# Nanobody variants against Yarrowia tubulin-specific chaperone A

Target, tubulin-specific chaperone A from Yarrowia: MPSQIKIKTSALGRLIKEEKLYKQETAEQAARVEKMKANGEDEYDIKKQIEVLKDTEQMVPVMRKKIDEMKASLEGILVSMRRILGGRLGGKVTPPLVLGMKLMKR

Starting nanobody, numbered sequentially along the chain: QVQLVESGGGMVQPGGSLRLSCAASGFDVDIYNMSWVRRAPGKGPEWVSTINAALGRINYADSVKGRFTISRDNAKNTLYLQMNSLKPEDTALYYCAARRHPRPLLHWGQGTQVTVSS

The predicted pose of the binder on its target:
């Protein structure tokens, strides 16, 4: 149980970092495509870079979905822990995601 | 910890088939572009095939088109390379690798040896 929390928290951190990087790379690739158009570069080469842009851009919602799924998985673990601890401690509960953030050092 | 482990290599006669596997741990195989790269004896690395992150655009080196098939099983978190019609020149140490385009390679496996004896 505690090792699962550490594993999933580390995985969540990596997913958040990768989402940020995909957003950043989408913006950079979009600017590259616009610069190629402005410079009058070859139409086939521009089309290839638009395909790269589309591939990169689609990863943003993919990463968001994975982030949401990992958060839900962590919440499920923490709800299970809260039920156990709540039975022993009189039923007062903290929202699962807030507890999970407190257990993370970041 | 991130890890890539290749398996499925072996010795095979020309015309034979092998399926290589690359088991990933510590990350989902569909968040990165996943590639097979090979090193033949006395040669540098040669790119073989890539499956892009998420929706999975696939590309092959000309030397393997029509004979090799890359695939990914997200539920098993595993990348595959089906190799058919194997030739002696396919003899190499085969690695799987992960990268986020356009960044450098992030992770490599240890490799699995494929030997095609004539």
């Amino acid at each position: 149980m505690p090792s699962q929390i550490k594993i999933k928290t580390s995985a969540l951190g990596r997913l958040i970092k990768e989402e940020k990087l995909y957003k950043q790379e989408t913006a950079e690739q979009a600017a590259r495509v616009e610069k190629m158009k402005a410079n009058g570069e070859d139409e086939y080469d521009i089309k290839k870079q638009i395909e790269v842009l589309k591939d990169t851009e689609q990863m943003v919602p993919v990463m968001r979905k994975k982030i949401d799924e990992m958060k839900a998985s962590l919440e499920g673990i923490l709800v299970s822990m809260r039920r156990i601890l709540g039975g022993r401690l009189g039923g007062k509960v903290t929202p699962p995601l807030v507890l999970g953030m407190k257990l993370m050092k970041r | 910890q991130v890890q890539l482990v290749e398996s499925g290599g072996g010795m095979v006669q020309p015309g034979g088939s092998l399926r290589l596997s690359c088991a990933a741990s510590g990350f989902d195989v569909d968040i990165y572009n996943m590639s097979w790269v090979r090193r033949a004896p006395g040669k540098g690395p040669e790119w073989v095939s890539t499956i892009n992150a998420a929706l999975g655009r696939i590309n092959y080196a000309d030397s393997v088109k029509g004979r090799f098939t890359i695939s990914r099983d997200n539920a098993k978190n595993t990348l595959y390379l089906q190799m058919n019609s194997l030739k002696p020149e396919d003899t190499a140490l085969y690695y799987c690798a992960a990268r986020r385009h356009p960044r450098p390679l992030l992770h490599w496996g240890q490799g699995t040896q494929v030997t095609v004896s004539s």

All structures and effects of substitutions were inferred from computational predictions, not measured.

## 1. I31→Y + Y32→E + R100→Y

In this variant, predicted binding was far weaker than in the starting design. Binder I31 had rested against target M63 and K66, binder Y32 had hydrogen-bonded to target E18, and binder R100 had formed salt bridges with target E18 and E25. No reliable pose emerged. Removing a positive charge and adding a negative one probably suited this acidic patch poorly.

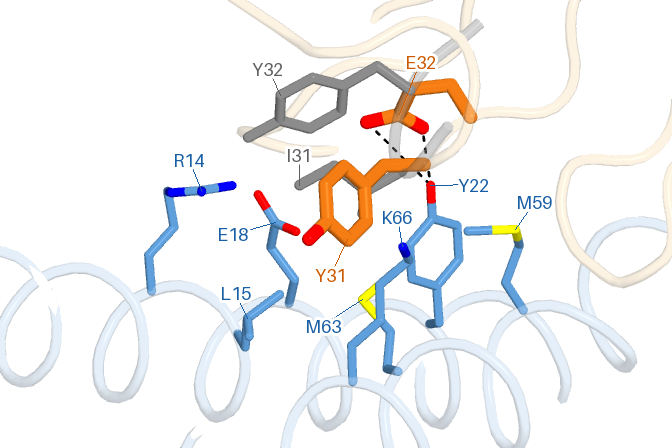
I31→Y and Y32→E near target E18, Y22, M63 and K66, with old side chains gray, new ones orange and target residues blue. In every panel, a dashed line is a polar contact in that particular model; the text counts only contacts that most of the models share.

## 2. A54→N + R103→G

The A54→N + R103→G change increased the binder's predicted affinity. In CDR2, A54 had contacted target M59, whereas the longer asparagine also reached V62. In CDR3, glycine gave up a salt bridge with target E25, while neighboring P102 gained contact with target V52. The added packing may have outweighed the lost charge pair. Both substitutions were carried forward.

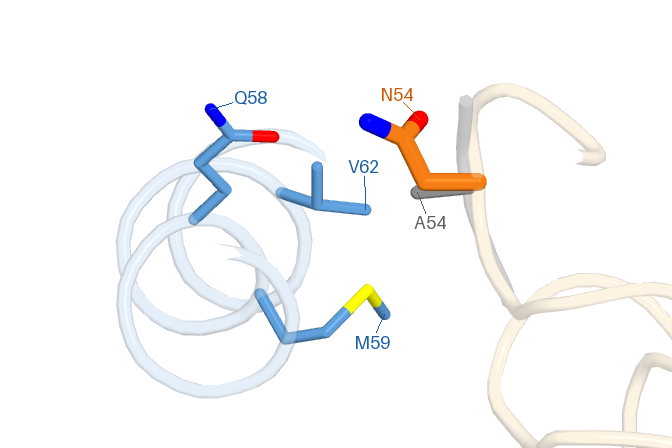
A54→N beside target Q58, M59 and V62.

## 3. Y32→F + N52→L + R100→G

Against the best design so far, this variant likely lost on binding by a wide margin. It removed the binder's Y32 hydroxyl and N52 amide, which had hydrogen-bonded to target E18 and D55 respectively, along with the salt bridges of R100. The binder could not be placed with confidence, suggesting that some of these polar links anchored it.

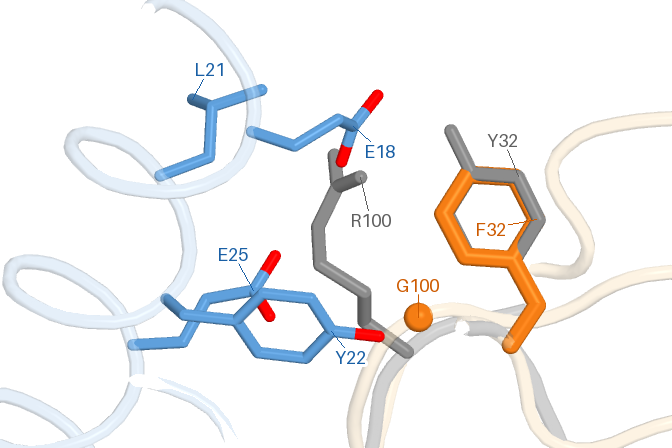
R100→G and Y32→F, overlaid on the earlier pose, near target E18, L21, Y22 and E25.

## 4. F27→E + P102→W

With F27→E + P102→W, modelled binding was much weaker than in the best design so far. Binder P102 had lain against target V52, while binder F27 had no stable target contact. The new pose was uncertain. Tryptophan may have been too bulky, or glutamate may have disturbed the fold of CDR1.

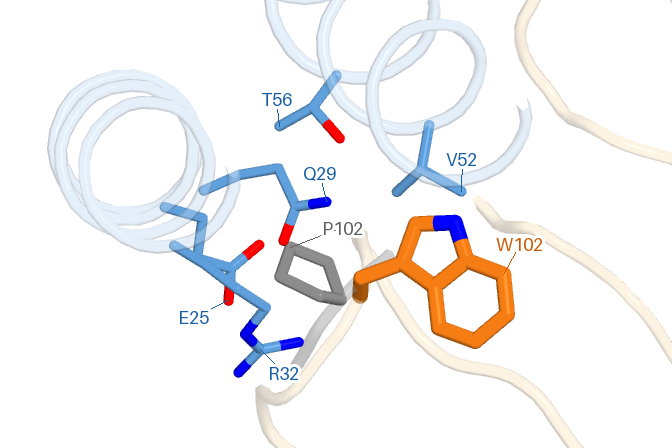
P102→W, overlaid on the earlier pose, near target E25, Q29 and V52.

## 5. I31→L + R100→D

The I31→L + R100→D change sharply decreased predicted affinity. Aspartate put a negative charge where the binder's arginine had paired with target E18 and E25, making repulsion plausible. Leucine also reshaped the side chain facing target M63 and K66. No dependable complex was obtained, and the two effects could not be separated.

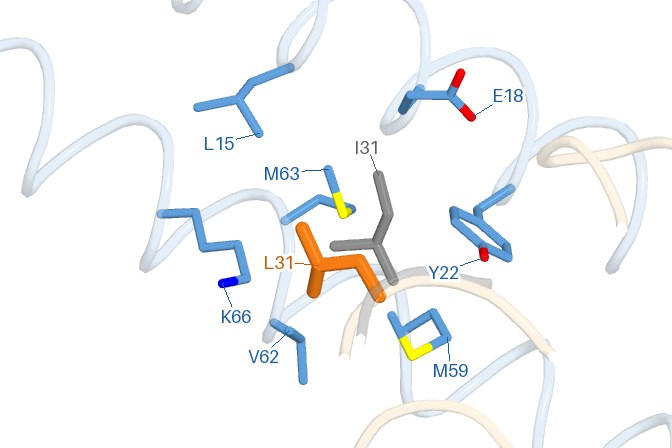
I31→L, overlaid on the earlier pose, near target Y22, M63 and K66.

## 6. N54→G + L55→G + P102→L

This variant was predicted to beat the best design so far on binding. Binder L102 kept proline's contact with target V52 and extended to E25 and Q29, while binder H101 moved its packing from target V52 to D55. The CDR2 glycines made little or no contact, so the broader reach of CDR3 may have supplied the gain. All three substitutions were kept.

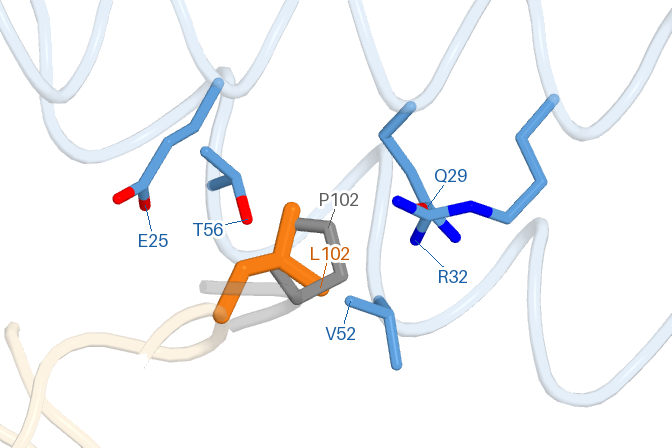
P102→L beside target E25, Q29 and V52.

## 7. G26→R + Y32→A + G54→R

Here, computed binding was far weaker than in the best design so far. The backbone of binder G26 had hydrogen-bonded to target R14, and binder G54 had only grazed target M59. The variant found no convincing pose. Large, charged arginines may have fitted badly at these sites, and alanine removed the ring and hydroxyl that had engaged target E18.

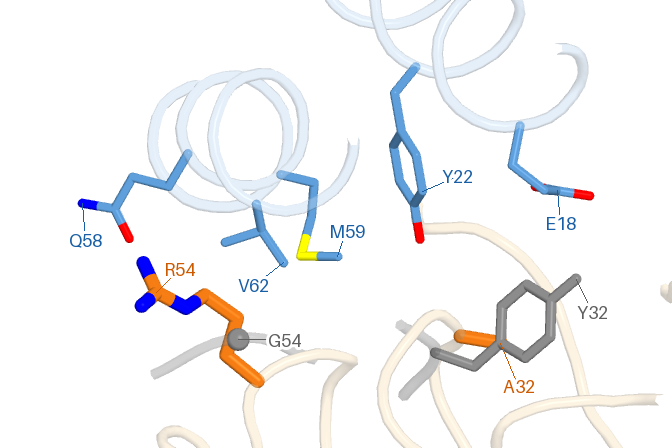
G54→R and Y32→A with target E18, Y22, Q58 and M59.

## 8. G54→N + H101→A + L102→A

Together, these substitutions greatly increased predicted affinity. Binder A101 lost histidine's hydrogen bond to the target D55 backbone but still sat against D55 and T56. Binder A102 now met target T56, and the restored asparagine brushed target Q58.

Elsewhere, binder I31 gained packing with target E18 and M59, as did binder N52 with target D55, although the links from binder G26 to target R14 and binder D28 to target K66 disappeared. Smaller CDR3 side chains may have let the other loops seat better. All three substitutions were carried forward.

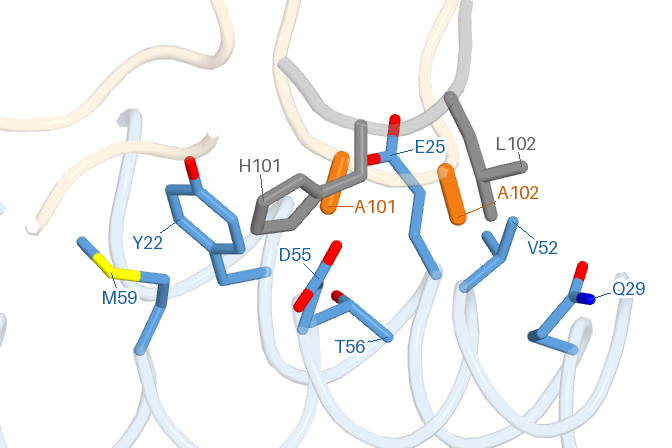
H101→A and L102→A near target V52, D55 and T56.

## 9. A53→P + N54→G + A101→H

Against the best design so far, this combination likely lost heavily on binding. Binder P53 kept the contact with target M59 and binder H101 also reached it, but G54 had no lasting partner. Packing vanished between binder N52 and target D55, and between binder A102 and target T56. Histidine's bulk may have displaced those residues, though the CDR2 changes could also have contributed.

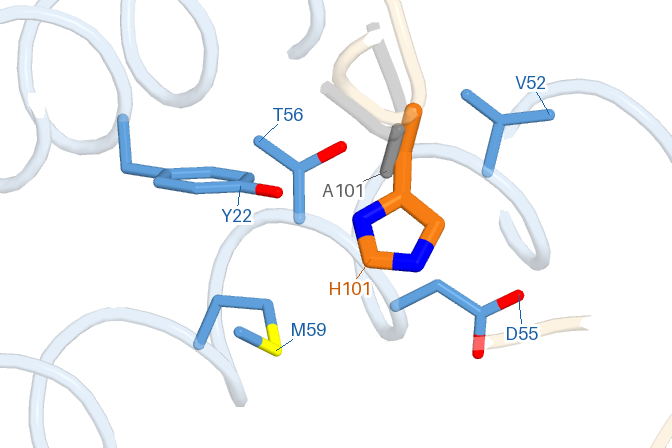
A101→H beside target D55, T56 and M59.

## 10. N52→K + A101→H + A102→P

This variant was expected to bind far more weakly than the best design so far. Lysine replaced the binder amide that had hydrogen-bonded to target D55, and larger residues replaced both alanines facing target T56. Although lysine could in principle pair with aspartate, the pose was unresolved, perhaps because of crowding.

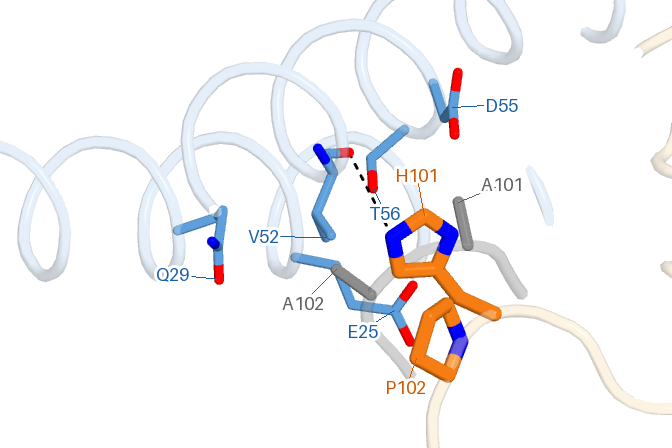
A101→H and A102→P, overlaid on the earlier pose, near target V52, D55 and T56.

## 11. A53→P + A101→H

The A53→P + A101→H change greatly lowered modelled affinity. Proline still met target M59 and histidine reached target Y22, but the binder shifted, again losing the packing of its N52 and A102. Since binder N54 was retained, the drop seen in variant 9 did not require glycine there.

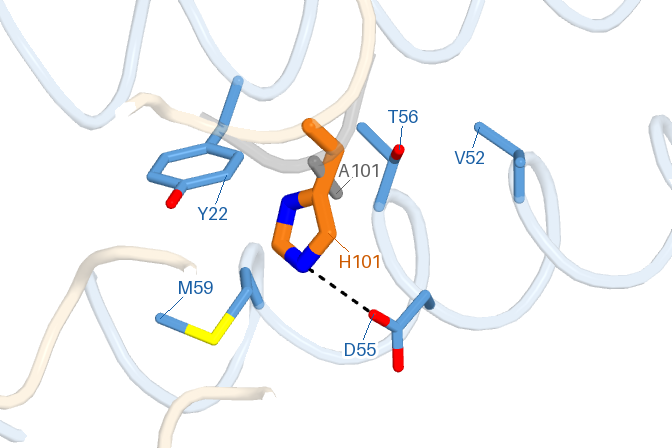
A101→H beside target Y22, D55 and T56.

## 12. I31→T + N54→H + R57→H

On predicted binding, this variant fell far behind the best design so far. The binder moved: its residue 31 left target E18, M59, M63 and K66 for K48 and V52, and its H54 met target R32. Binder H57 hydrogen-bonded to target E28, replacing arginine's salt bridges with target E51 and D55. Losing both a hydrophobic and a charged anchor probably allowed the move.

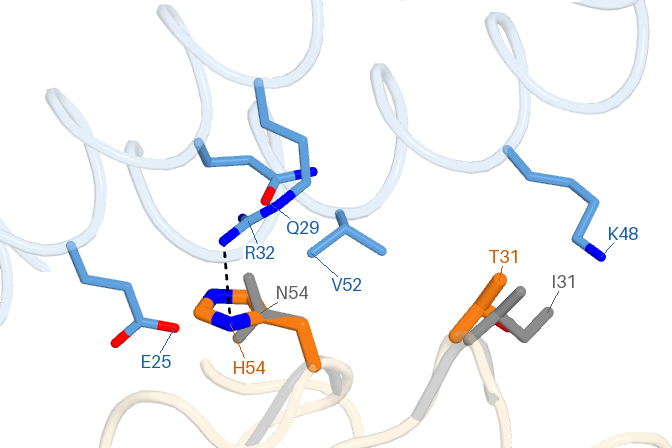
I31→T and N54→H near target R32, K48 and V52, with the old binder overlaid on the new pose.

## 13. D30→V + R100→M

With D30→V + R100→M, computed binding was much weaker than in the best design so far. Valine could not keep the salt bridge to target K66. Methionine might have mimicked arginine's packing along target L21 and Y22, but not its attraction to E18 and E25. No trustworthy pose remained, consistent with a need for one or both charges.

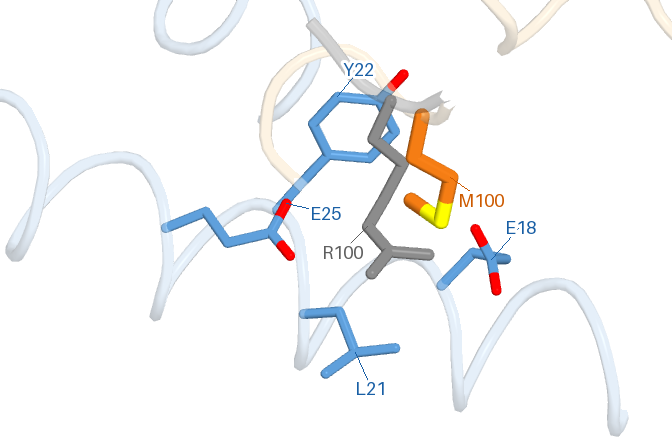
R100→M, overlaid on the earlier pose, near target E18, L21, Y22 and E25.

## 14. I31→K + N54→T + R57→H

These substitutions cut predicted affinity steeply. Lysine brought a charge to the binder position beside target M59, M63 and the like-charged K66. Histidine, shorter and mostly neutral, was probably a poor replacement for arginine opposite target E51 and D55. The binder's placement was too uncertain to check either explanation.

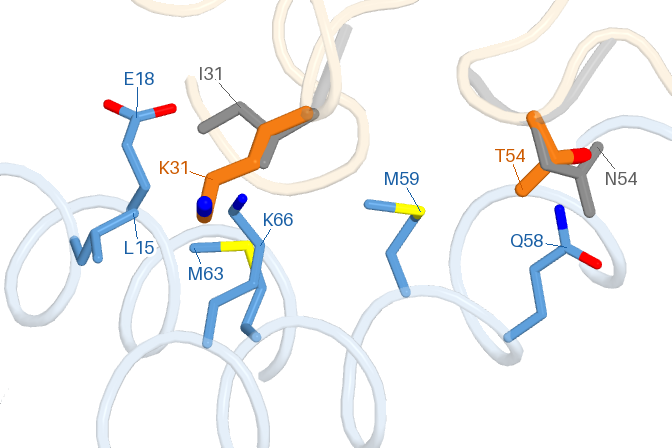
I31→K and N54→T, overlaid on the earlier pose, near target Q58, M59, M63 and K66.

## 15. I31→T + A53→V + A102→S

Against the best design so far, this variant likely lost a great deal of binding. Binder I31 and A102, which had met the target's methionines and T56 respectively, became more polar, while valine added bulk beside target M59. These modest changes may have spoiled a close fit, but no credible pose was available to show it.

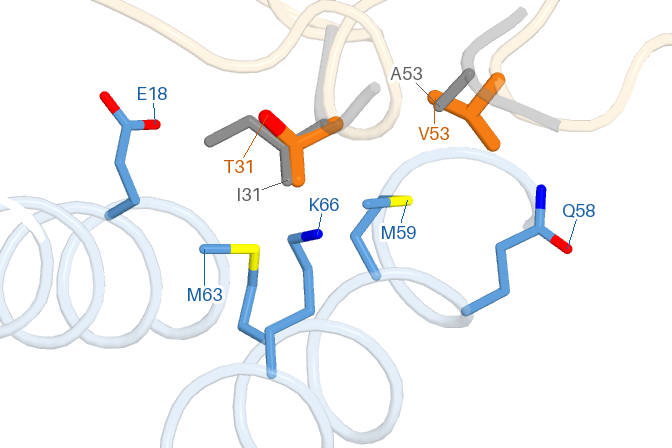
I31→T and A53→V near target E18, M59 and M63.

## 16. N54→G + L106→E

In the N54→G + L106→E variant, predicted binding was far weaker than in the best design so far. The replaced residues had only skimmed target Q58 and E18, so their direct contacts explained little. Binder I31, N52 and R57 each lost packing, although binder D28 regained its salt bridge to target K66 and the binder A53 backbone hydrogen-bonded to target Q58. Glycine may have loosened CDR2, or target E18 may have repelled the glutamate.

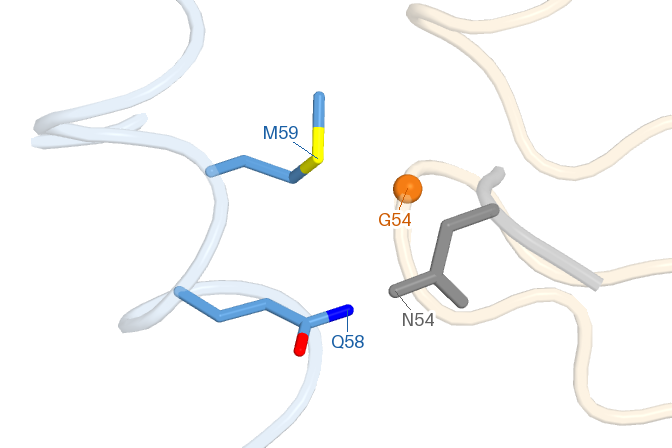
N54→G beside target Q58 and M59.

## 17. I31→F + R57→E + L106→Y

This change strongly reduced the binder's computed affinity. Binder F31 stayed against the target's methionines and reached target L15, and binder N54 gained packing with target M59 and V62. However, binder E57 and Y106 made no persistent contact, and binder D30 and N52 lost their links to target K66 and D55. Reversing the charge opposite target E51 and D55 was a plausible cause.

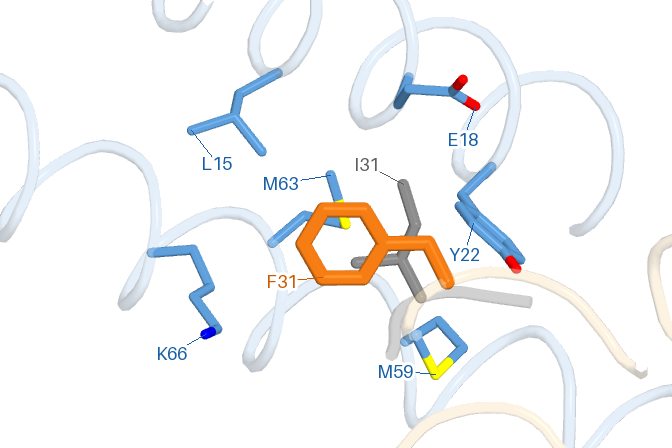
I31→F near target L15, M59, M63 and K66.

## 18. N52→F + N54→T

Against the best design so far, N52→F + N54→T was predicted to lose on binding. Binder T54 gained a hydrogen bond to target Q58 and packing with Q58 and M59. Phenylalanine, however, could not keep the hydrogen bond to target D55, and binder I31 and R57 lost some packing. Those losses apparently outweighed the gains.

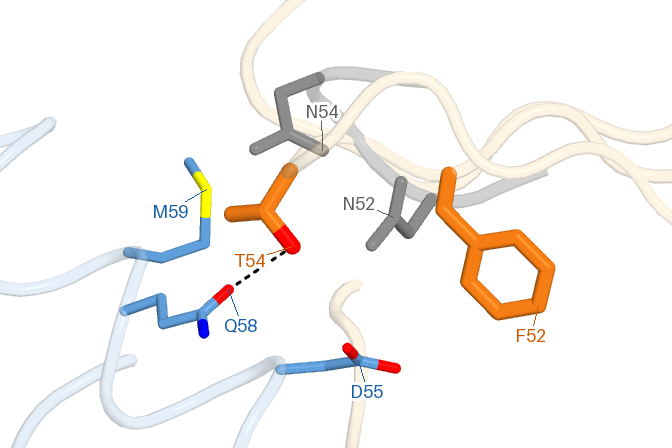
N54→T and N52→F beside target D55, Q58 and M59.

## The best design and what the predictions favored

Variant 8 ranked highest, with predicted binding far stronger than at the start. Its net changes were A54→N + L55→G + H101→A + P102→A + R103→G.

Final sequence: QVQLVESGGGMVQPGGSLRLSCAASGFDVDIYNMSWVRRAPGKGPEWVSTINANGGRINYADSVKGRFTISRDNAKNTLYLQMNSLKPEDTALYYCAARRAAGPLLHWGQGTQVTVSS

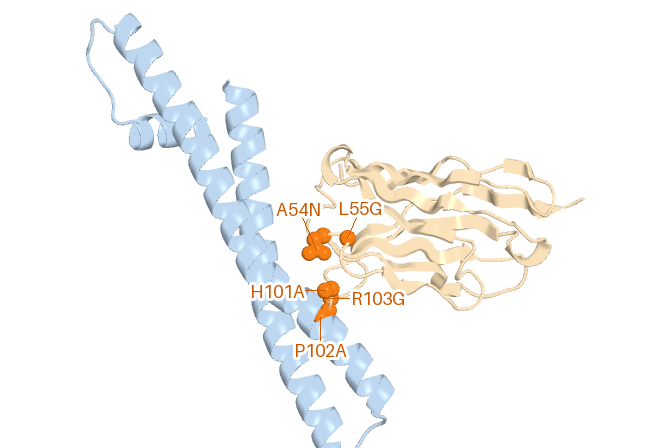
The final complex, with the target pale blue, the binder pale orange and side chains that differ from the start as orange spheres.

On this helical, largely acidic site, the predictions favored binder arginines at 100, facing target E18 and E25, and at 57, facing target E51 and D55. They also favored hydrogen bonds from binder Y32 to target E18 and binder N52 to target D55, with an acidic binder D30 opposite target K66. The preferred nonpolar contacts were binder I31 against target M59 and M63, binder A53 against target M59, and small binder residues at 101 and 102 beside target T56.

Because substitutions always came in groups, these preferences remained inferences. The predictions argued against removing or reversing the anchoring charges, giving up the hydrogen bonds at binder positions 32 and 52, making position 31 polar, or returning bulk to the CDR3 alanines.